A tryptophan, the only one in the binding site, sits among the strands of the target, a PilZ domain protein from Clostridium. The binder is a nanobody that meets these strands and nearby loops, mostly through its CDR3. All structures and outcomes here come from computer prediction, not from measurement.

Target sequence: MLKNIYKKGQYIYITPEKRHGERASFNLDIHYPRINDESLYEKYKSNKALMKGINISSTGISLLSKVPVKLGDFISFSMRIGNYPSFWCLCEAKWINHMNEHYLVGCEFFSLTMEQINIIKDYVKKSIQIPISDG

Starting nanobody: QVQLVESGGGLVQAGGSLRLSCAASRSISNIVLMGWYRQAPGKQRELVADIDDSGDTYYADSVKGRFTIARDNAKNTAYLQMNSLKPEDTAVYYCNALFAFPGIIQLWGQGTQVTVSS

The two are predicted to dock like this:
Amino acid sequence: MLKNIYKKGQYIYITPEKRHGERASFNLDIHYPRINDESLYEKYKSNKALMKGINISSTGISLLSKVPVKLGDFISFSMRIGNYPSFWCLCEAKWINHMNEHYLVGCEFFSLTMEQINIIKDYVKKSIQIPISDG
Amino acid sequence: QVQLVESGGGLVQAGGSLRLSCAASRSISNIVLMGWYRQAPGKQRELVADIDDSGDTYYADSVKGRFTIARDNAKNTAYLQMNSLKPEDTAVYYCNALFAFPGIIQLWGQGTQVTVSS
């Protein structure tokens, strides 16, 4: 589903504030992502993170990417959430906002185990977040 | 509501320096990306420099080596040091911040005028 960009006051929402979906701010530097099973590290040879996970829910993750991503691309990477053991994560790009030198990518998890879903839900529930949009 | 508060613009002779500041109006820890865009009369707004919360930076080719962006995450403040200013740097400079919670949101400052005289 394509996302809608809208304005509310001085804010420009790239994704809507979800009222019935729990999301949390997230900070994951992703150095070794794959797109459609192609290693981006081998392609770009950057010592810096090629993608950053910035927002997460039990159904998806938003990525800030330095490299191009296309709708429907499958992105995989090592997921690390809080103190839980890492796991290999697969997701599909569902929307893209090109911001000059960055690609803001909304992804849905393709196939998580129930245990992995519960890890994310636990992280989101325990996260303390101060919304910028509450007036 | 969070606002971006810009300061540091003004009039300067070519070859001079200015330092722009942009601070979020309250302390929050989820600003992923901060940066400056500029818009000269009759031109499209263009990205000048940005910096993410890990300190990774980008600079437009037209300002590389002359401008330096820095960020104080504890203060939610970004700084743009502009050296060796040229008349073509004349523009309104807009601070921009990208927030990752609860939605993904851009916030723009009101802009500050930078004028570089010959």
């Amino acid at each position: 589903m394509l996302k809608n960009i809208y304005k509310k006051g001085q804010y420009i929402y790239i994704t809507p504030e979800k009222r019935h979906g729990e999301r949390a701010s997230f900070n994951l530097d992703i150095h070794y992502p794959r797109i459609n099973d192609e290693s981006l590290y081998e392609k770009y040879k950057s010592n810096k993170a090629l993608m950053k996970g910035i927002n997460i829910s039990s159904t998806g993750i938003s990525l800030l990417s330095k490299v191009p991503v296309k709708l429907g691309d499958f992105i995989s990477f090592s997921m690390r959430i809080g103190n839980y053991p890492s796991f290999w994560c697969l997701c599909e790009a569902k929307w893209i906002n090109h911001m000059n030198e960055h690609y803001l990518v909304g992804c849905e998890f393709f196939s998580l185990t129930m245990e992995q879903i519960n890890i994310i839900k636990d992280y989101v529930k325990k996260s303390i977040q101060i919304p910028i949009s509450d007036g | 509501q969070v606002q971006l508060v810009e300061s540091g613009g003004g009039l300067v002779q070519a070859g001079g320096s200015l330092r722009l500041s942009c601070a979020a109006s309250r302390s929050i820890s989820n600003i992923v990306l901060m940066g400056w865009y500029r818009q000269a009369p009759g031109k499209q707004r263009e990205l000048v420099a940005d910096i993410d919360d890990s300190g990774d930076t980008y600079y437009a080719d037209s300002v590389k080596g002359r401008f330096t962006i820095a960020r104080d995450n504890a203060k939610n403040t970004a700084y743009l040091q502009m050296n060796s200013l040229k008349p073509e740097d004349t523009a309104v400079y807009y601070c921009n911040a990208l927030f990752a919670f609860p939605g993904i949101i851009q916030l723009w400052g009101q802009g500050t005028q930078v004028t570089v005289s010959s």

Residues are numbered sequentially along each chain, without an antibody numbering scheme. Each mutant is built on and compared with the current lead, the best design so far.

## Gly103Ile

Binder Gly103, in CDR3, only grazes target Thr15, Pro16 and Glu17. Under Gly103Ile, predicted affinity goes down. The isoleucine rests against Thr15, but neighboring binder Ile104 loses its packing and one hydrogen bond with that same residue. A branched side chain probably disturbs the loop here, so glycine stays.

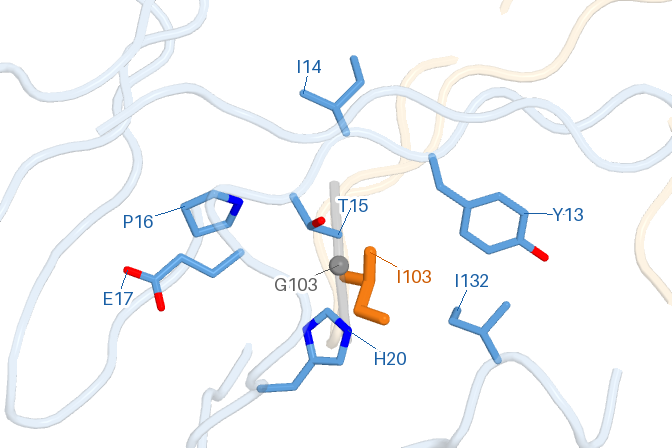
Gly103Ile near target Thr15, Pro16 and Glu17, with the old side chain in gray, the new one in orange and target residues in blue. Here and below, any dashes link polar atoms that lie close in one sampled model; the description keeps to bonds found in a majority of the models.

## Ala100Tyr

Ala100, also in CDR3, touches target Ile54 and hydrogen-bonds through its backbone to Asn55. Ala100Tyr brings a large loss in predicted affinity. The tyrosine reaches target Arg23, Ala24 and Ser25, but gives up both the Ile54 contact and the Asn55 bond. The ring seems too large for the alanine's place, and the lead is unchanged.

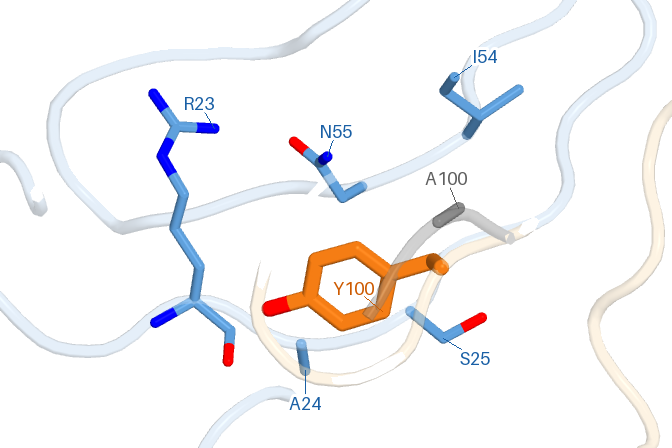
Ala100Tyr with target Arg23, Ala24, Ser25, Ile54 and Asn55.

## Asp53Ala

In CDR2, Asp53 forms a salt bridge with target Lys52. The binder with Asp53Ala is predicted to match the current lead. Alanine makes no lasting target contact, which suggests that the bridge adds little, as is common for charge pairs exposed to water. With nothing gained, aspartate stays.

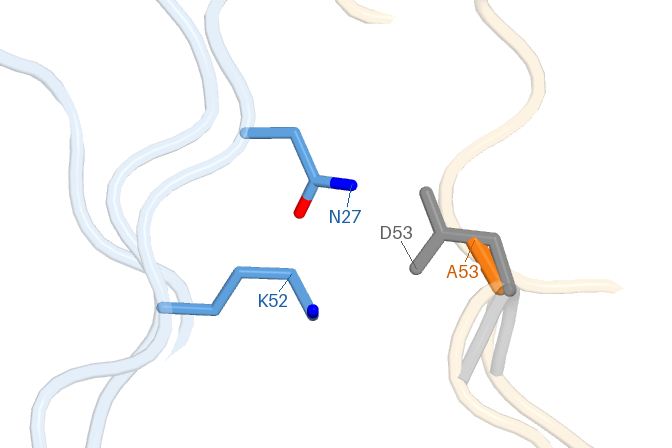
Asp53Ala with target Asn27 and Lys52.

## Asp56Leu

Another CDR2 aspartate, Asp56, lies against target Lys48 and forms a salt bridge with Lys66. Under Asp56Leu, computed affinity falls sharply. Leucine still touches Lys66 but cannot pair with its charge. Binder Asp52 takes up a bridge to that lysine, while binder Tyr37 loses its hydrogen bond to target Asn100. This lysine-rich patch appears to want an acid at position 56, and the substitution is dropped.

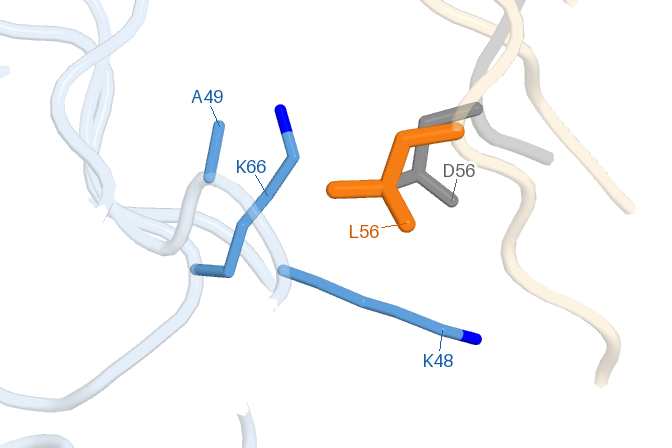
Asp56Leu with target Lys48, Ala49 and Lys66.

## Ala100Val

This mutant returns to binder Ala100, with its Ile54 contact and backbone bond to Asn55 on the target. Ala100Val gives essentially no change in predicted affinity. Valine keeps the Ile54 contact, touches target Ser25 and moves its backbone bond there. The position seems to have room for a small aliphatic group, though not a tyrosine ring. Alanine is retained.

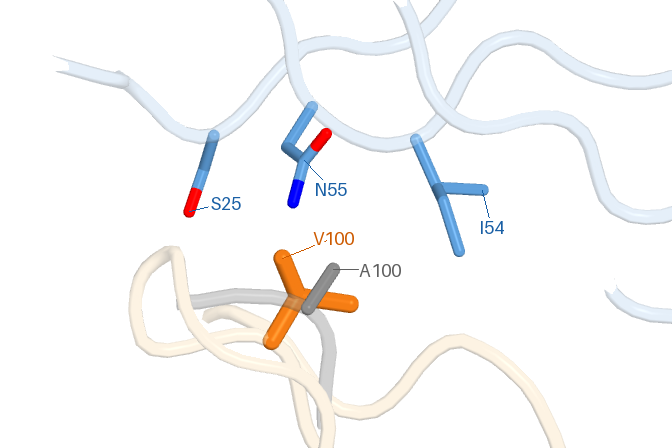
Ala100Val with target Ser25, Ile54 and Asn55.

## Leu98Trp

Leu98, near the start of CDR3, nestles against target Met99. The binder with Leu98Trp is predicted to fall far short of the current lead. The mutant cannot be placed reliably on the target, so its contacts cannot explain the result. Crowding by the bulky indole is one possibility, and leucine stays.

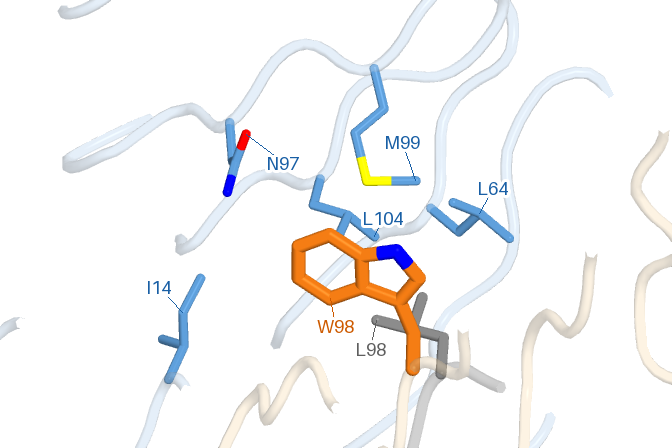
Leu98Trp with target Ile14, Leu64, Met99 and Leu104.

## Gln106Leu

Gln106, in CDR3, pairs backbone to backbone with target Ile12 and touches Ile14. Under Gln106Leu, predicted affinity goes up. The backbone pairing survives, and binder Gln1 and Val2 gain contacts with target Gln10 and Tyr11, although binder Ile104 loses a bond to Thr15. Leucine shows no new packing of its own in this model, but it plausibly suits the nonpolar surroundings better than an amide. This mutant becomes the current lead.

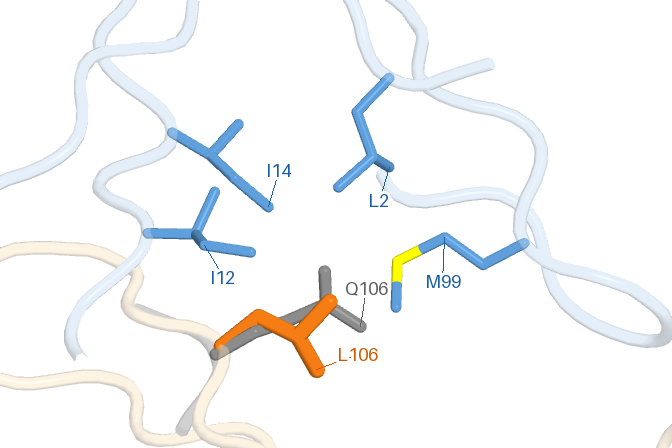
Gln106Leu with target Ile12, Ile14 and Met99.

## Phe101Asn

In the current lead, CDR3 residue Phe101 lies against target Arg23 and Ala24. Phe101Asn yields a gain in computed affinity. Asparagine touches target Ala24, Ser25 and Gln129, while binder Val2 gains packing and backbone pairing with Ile132, and Gln1 reaches Ser133. Removing the ring may let the loop and the binder's N-terminus settle more comfortably. The substitution is carried forward with Gln106Leu.

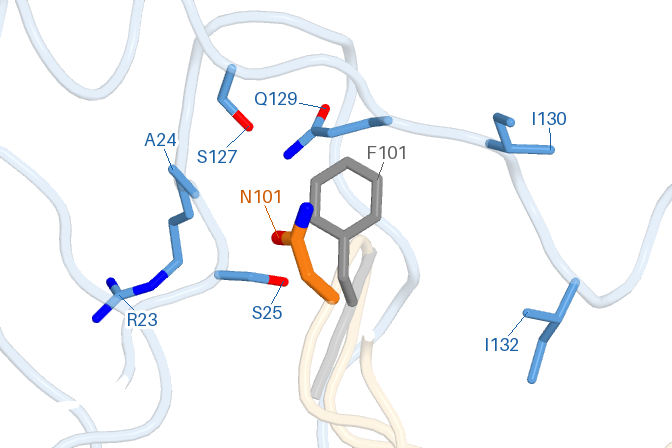
Phe101Asn with target Arg23, Ala24, Ser25, Gln129 and Ile132.

## Tyr58Asn

Tyr58, in CDR2, leans on target Glu101. The binder with Tyr58Asn is expected to bind about as well as the current lead. Asparagine reaches the same glutamate, so this contact apparently needs no aromatic ring. The lead keeps its tyrosine.

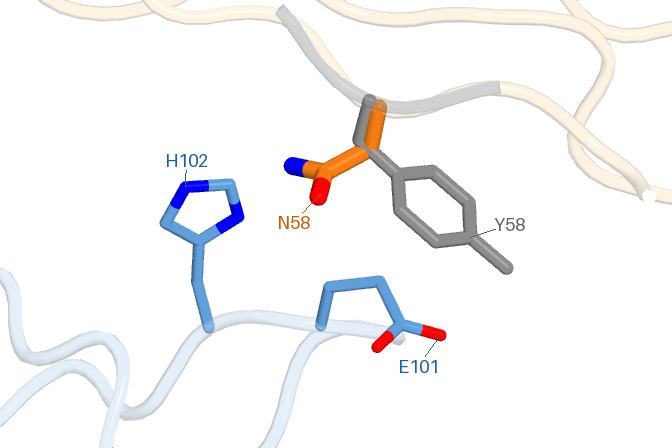
Tyr58Asn with target Glu101 and His102.

## Leu107Asn

Leu107, at the end of CDR3, touches target Gln10 and Tyr11. Under Leu107Asn, modelled affinity drops. Asparagine keeps only the Tyr11 contact, and the binder's N-terminus loses its hold on target Ile132 and Ser133. Letting go of Gln10 with nothing in exchange may account for part of the loss. Leucine remains.

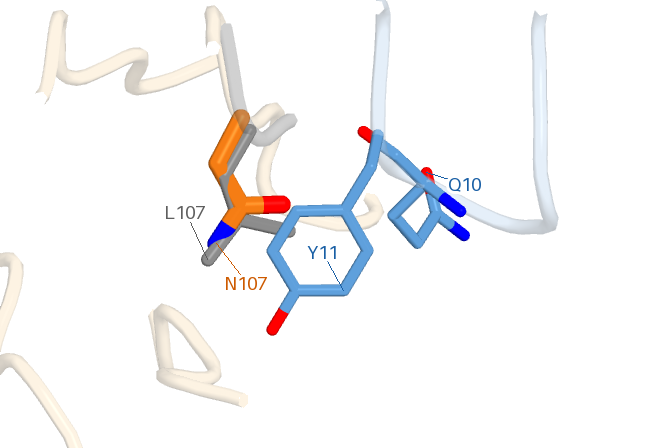
Leu107Asn with target Gln10 and Tyr11.

## Ile104Ser

Binder Ile104, in CDR3, pairs its backbone with target Ile14 and Thr15, and its side chain fits against those residues, Trp95 and the target's Leu104. Ile104Ser causes a large loss in predicted affinity. Serine hydrogen-bonds to target Asn55, but both the backbone pairing and the hydrophobic packing disappear. The isoleucine probably anchors the loop in register with the target strand, and it is kept.

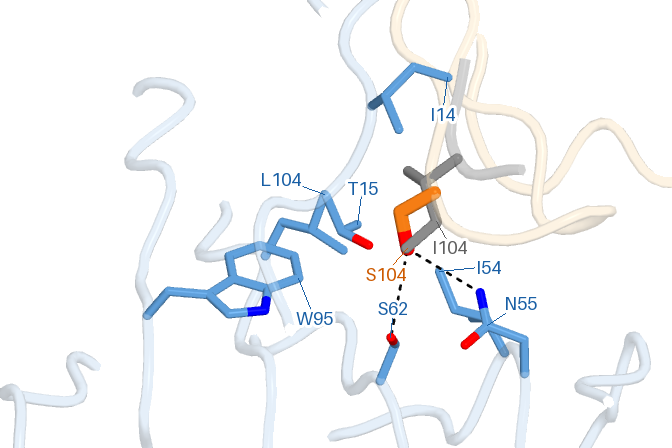
Ile104Ser with target Ile14, Thr15, Asn55, Trp95 and Leu104.

## Ile104Asp

Here an acid replaces the same binder isoleucine, with its strand pairing and its packing around target Trp95. The binder with Ile104Asp is predicted to underperform the current lead by a wide margin. Aspartate forms a salt bridge with target Arg19 and hydrogen bonds with Asn55 and Ser62, yet loses the strand pairing and the Trp95 contact. As with serine, polar bonds seem a poor trade for filling a hydrophobic hollow. Isoleucine stays.

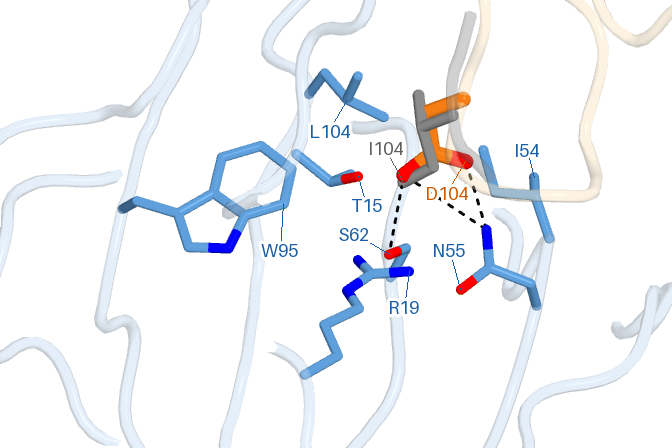
Ile104Asp with target Arg19, Asn55, Ser62, Trp95 and Leu104.

## Leu107Thr

Binder Leu107, beside target Gln10 and Tyr11, now becomes threonine. Under Leu107Thr, predicted affinity holds steady. Threonine keeps the Tyr11 contact and hydrogen-bonds to the Gln10 backbone. The binder's N-terminus again loses bonding near target Ile132, but Gln1 finds the backbone of target Lys8, Gln10 and Tyr11. These replacements may explain why threonine is tolerated where asparagine is not. The lead is unchanged.

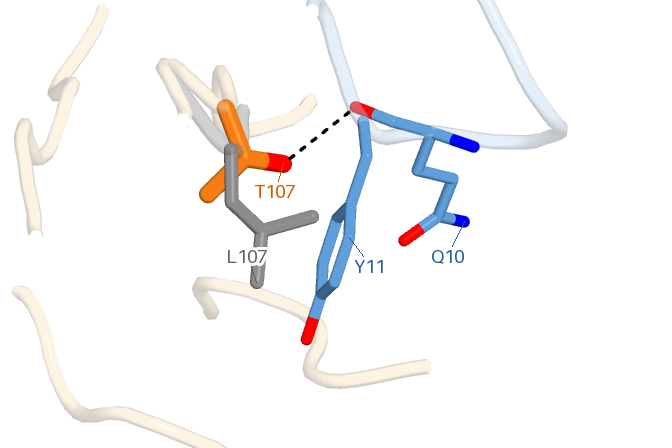
Leu107Thr with target Gln10 and Tyr11.

## Pro102Ser

Pro102, in CDR3, sits against target Glu17 and Pro131. Pro102Ser produces a gain in predicted affinity. Serine hydrogen-bonds to the backbone of target Lys18, touches Lys18 and Arg23, and bonds through its own backbone to Gln129. Next door, binder Asn101 turns to bond with target Glu17. Unlike proline, serine offers a hydroxyl and a backbone NH, which likely suit these polar loops. The substitution joins the current lead.

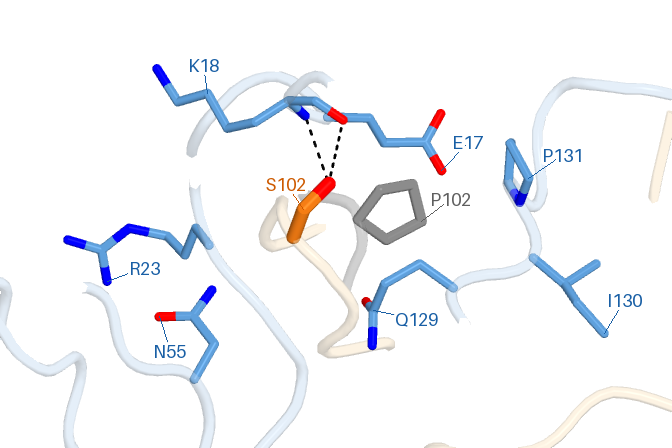
Pro102Ser with target Glu17, Lys18, Arg23, Gln129 and Pro131.

## Asn101Leu

Binder Asn101 now hydrogen-bonds to target Glu17 and, through its backbone, to Asn55. The binder with Asn101Leu is predicted to perform on a par with the current lead. Leucine keeps the backbone bond and trades Glu17 for a contact with target Ile132. The earlier gain at this position may therefore owe more to removing phenylalanine than to adding an amide. Asparagine is retained.

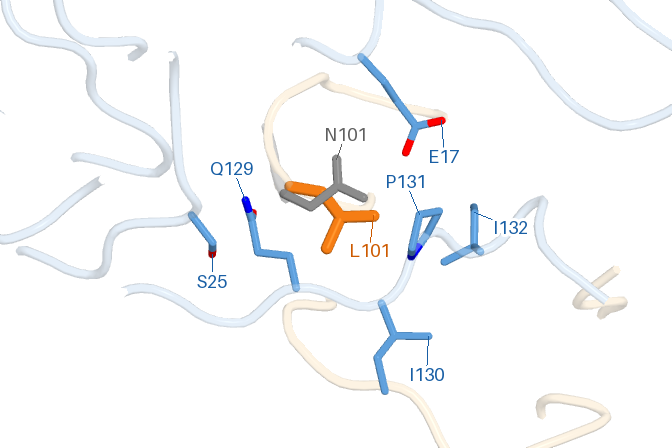
Asn101Leu with target Glu17, Gln129 and Ile132.

## The final design

The best design overall is Phe101Asn/Pro102Ser/Gln106Leu, which is predicted to bind far better than the starting nanobody. Its interface is modelled with confidence, and in it binder Leu106 rests against target Ile12 and Met99.

Final sequence: QVQLVESGGGLVQAGGSLRLSCAASRSISNIVLMGWYRQAPGKQRELVADIDDSGDTYYADSVKGRFTIARDNAKNTAYLQMNSLKPEDTAVYYCNALFANSGIILLWGQGTQVTVSS

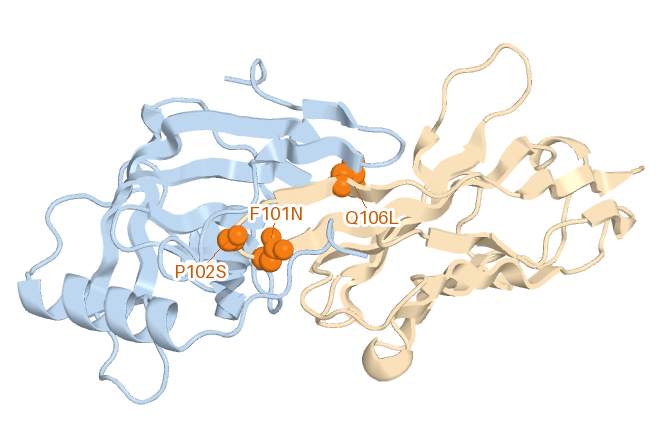
The whole final complex, with the target in pale blue, the binder in pale orange and the side chains that differ from the start as orange spheres.

## What this target wants

The predictions favor a CDR3 that pairs its backbone with target Ile12, Ile14 and Thr15 and presents aliphatic side chains alongside. Binder Ile104, beside target Trp95, appears central, with Leu106 and Leu98 covering the surface around target Met99. In CDR2, the models favor an acid at 56 facing target Lys48 and Lys66, whereas Asp53 and Tyr58 can each be replaced at little predicted cost.

In the middle of CDR3, they favor modest side chains: alanine or valine at 100, asparagine or leucine at 101, serine at 102 and glycine at 103. Position 107 accepts leucine or threonine.

They disfavor large rings at 98 and 100, isoleucine at 103, asparagine at 107, leucine in place of the acid at 56, and polar side chains at 104, even when these form new hydrogen bonds.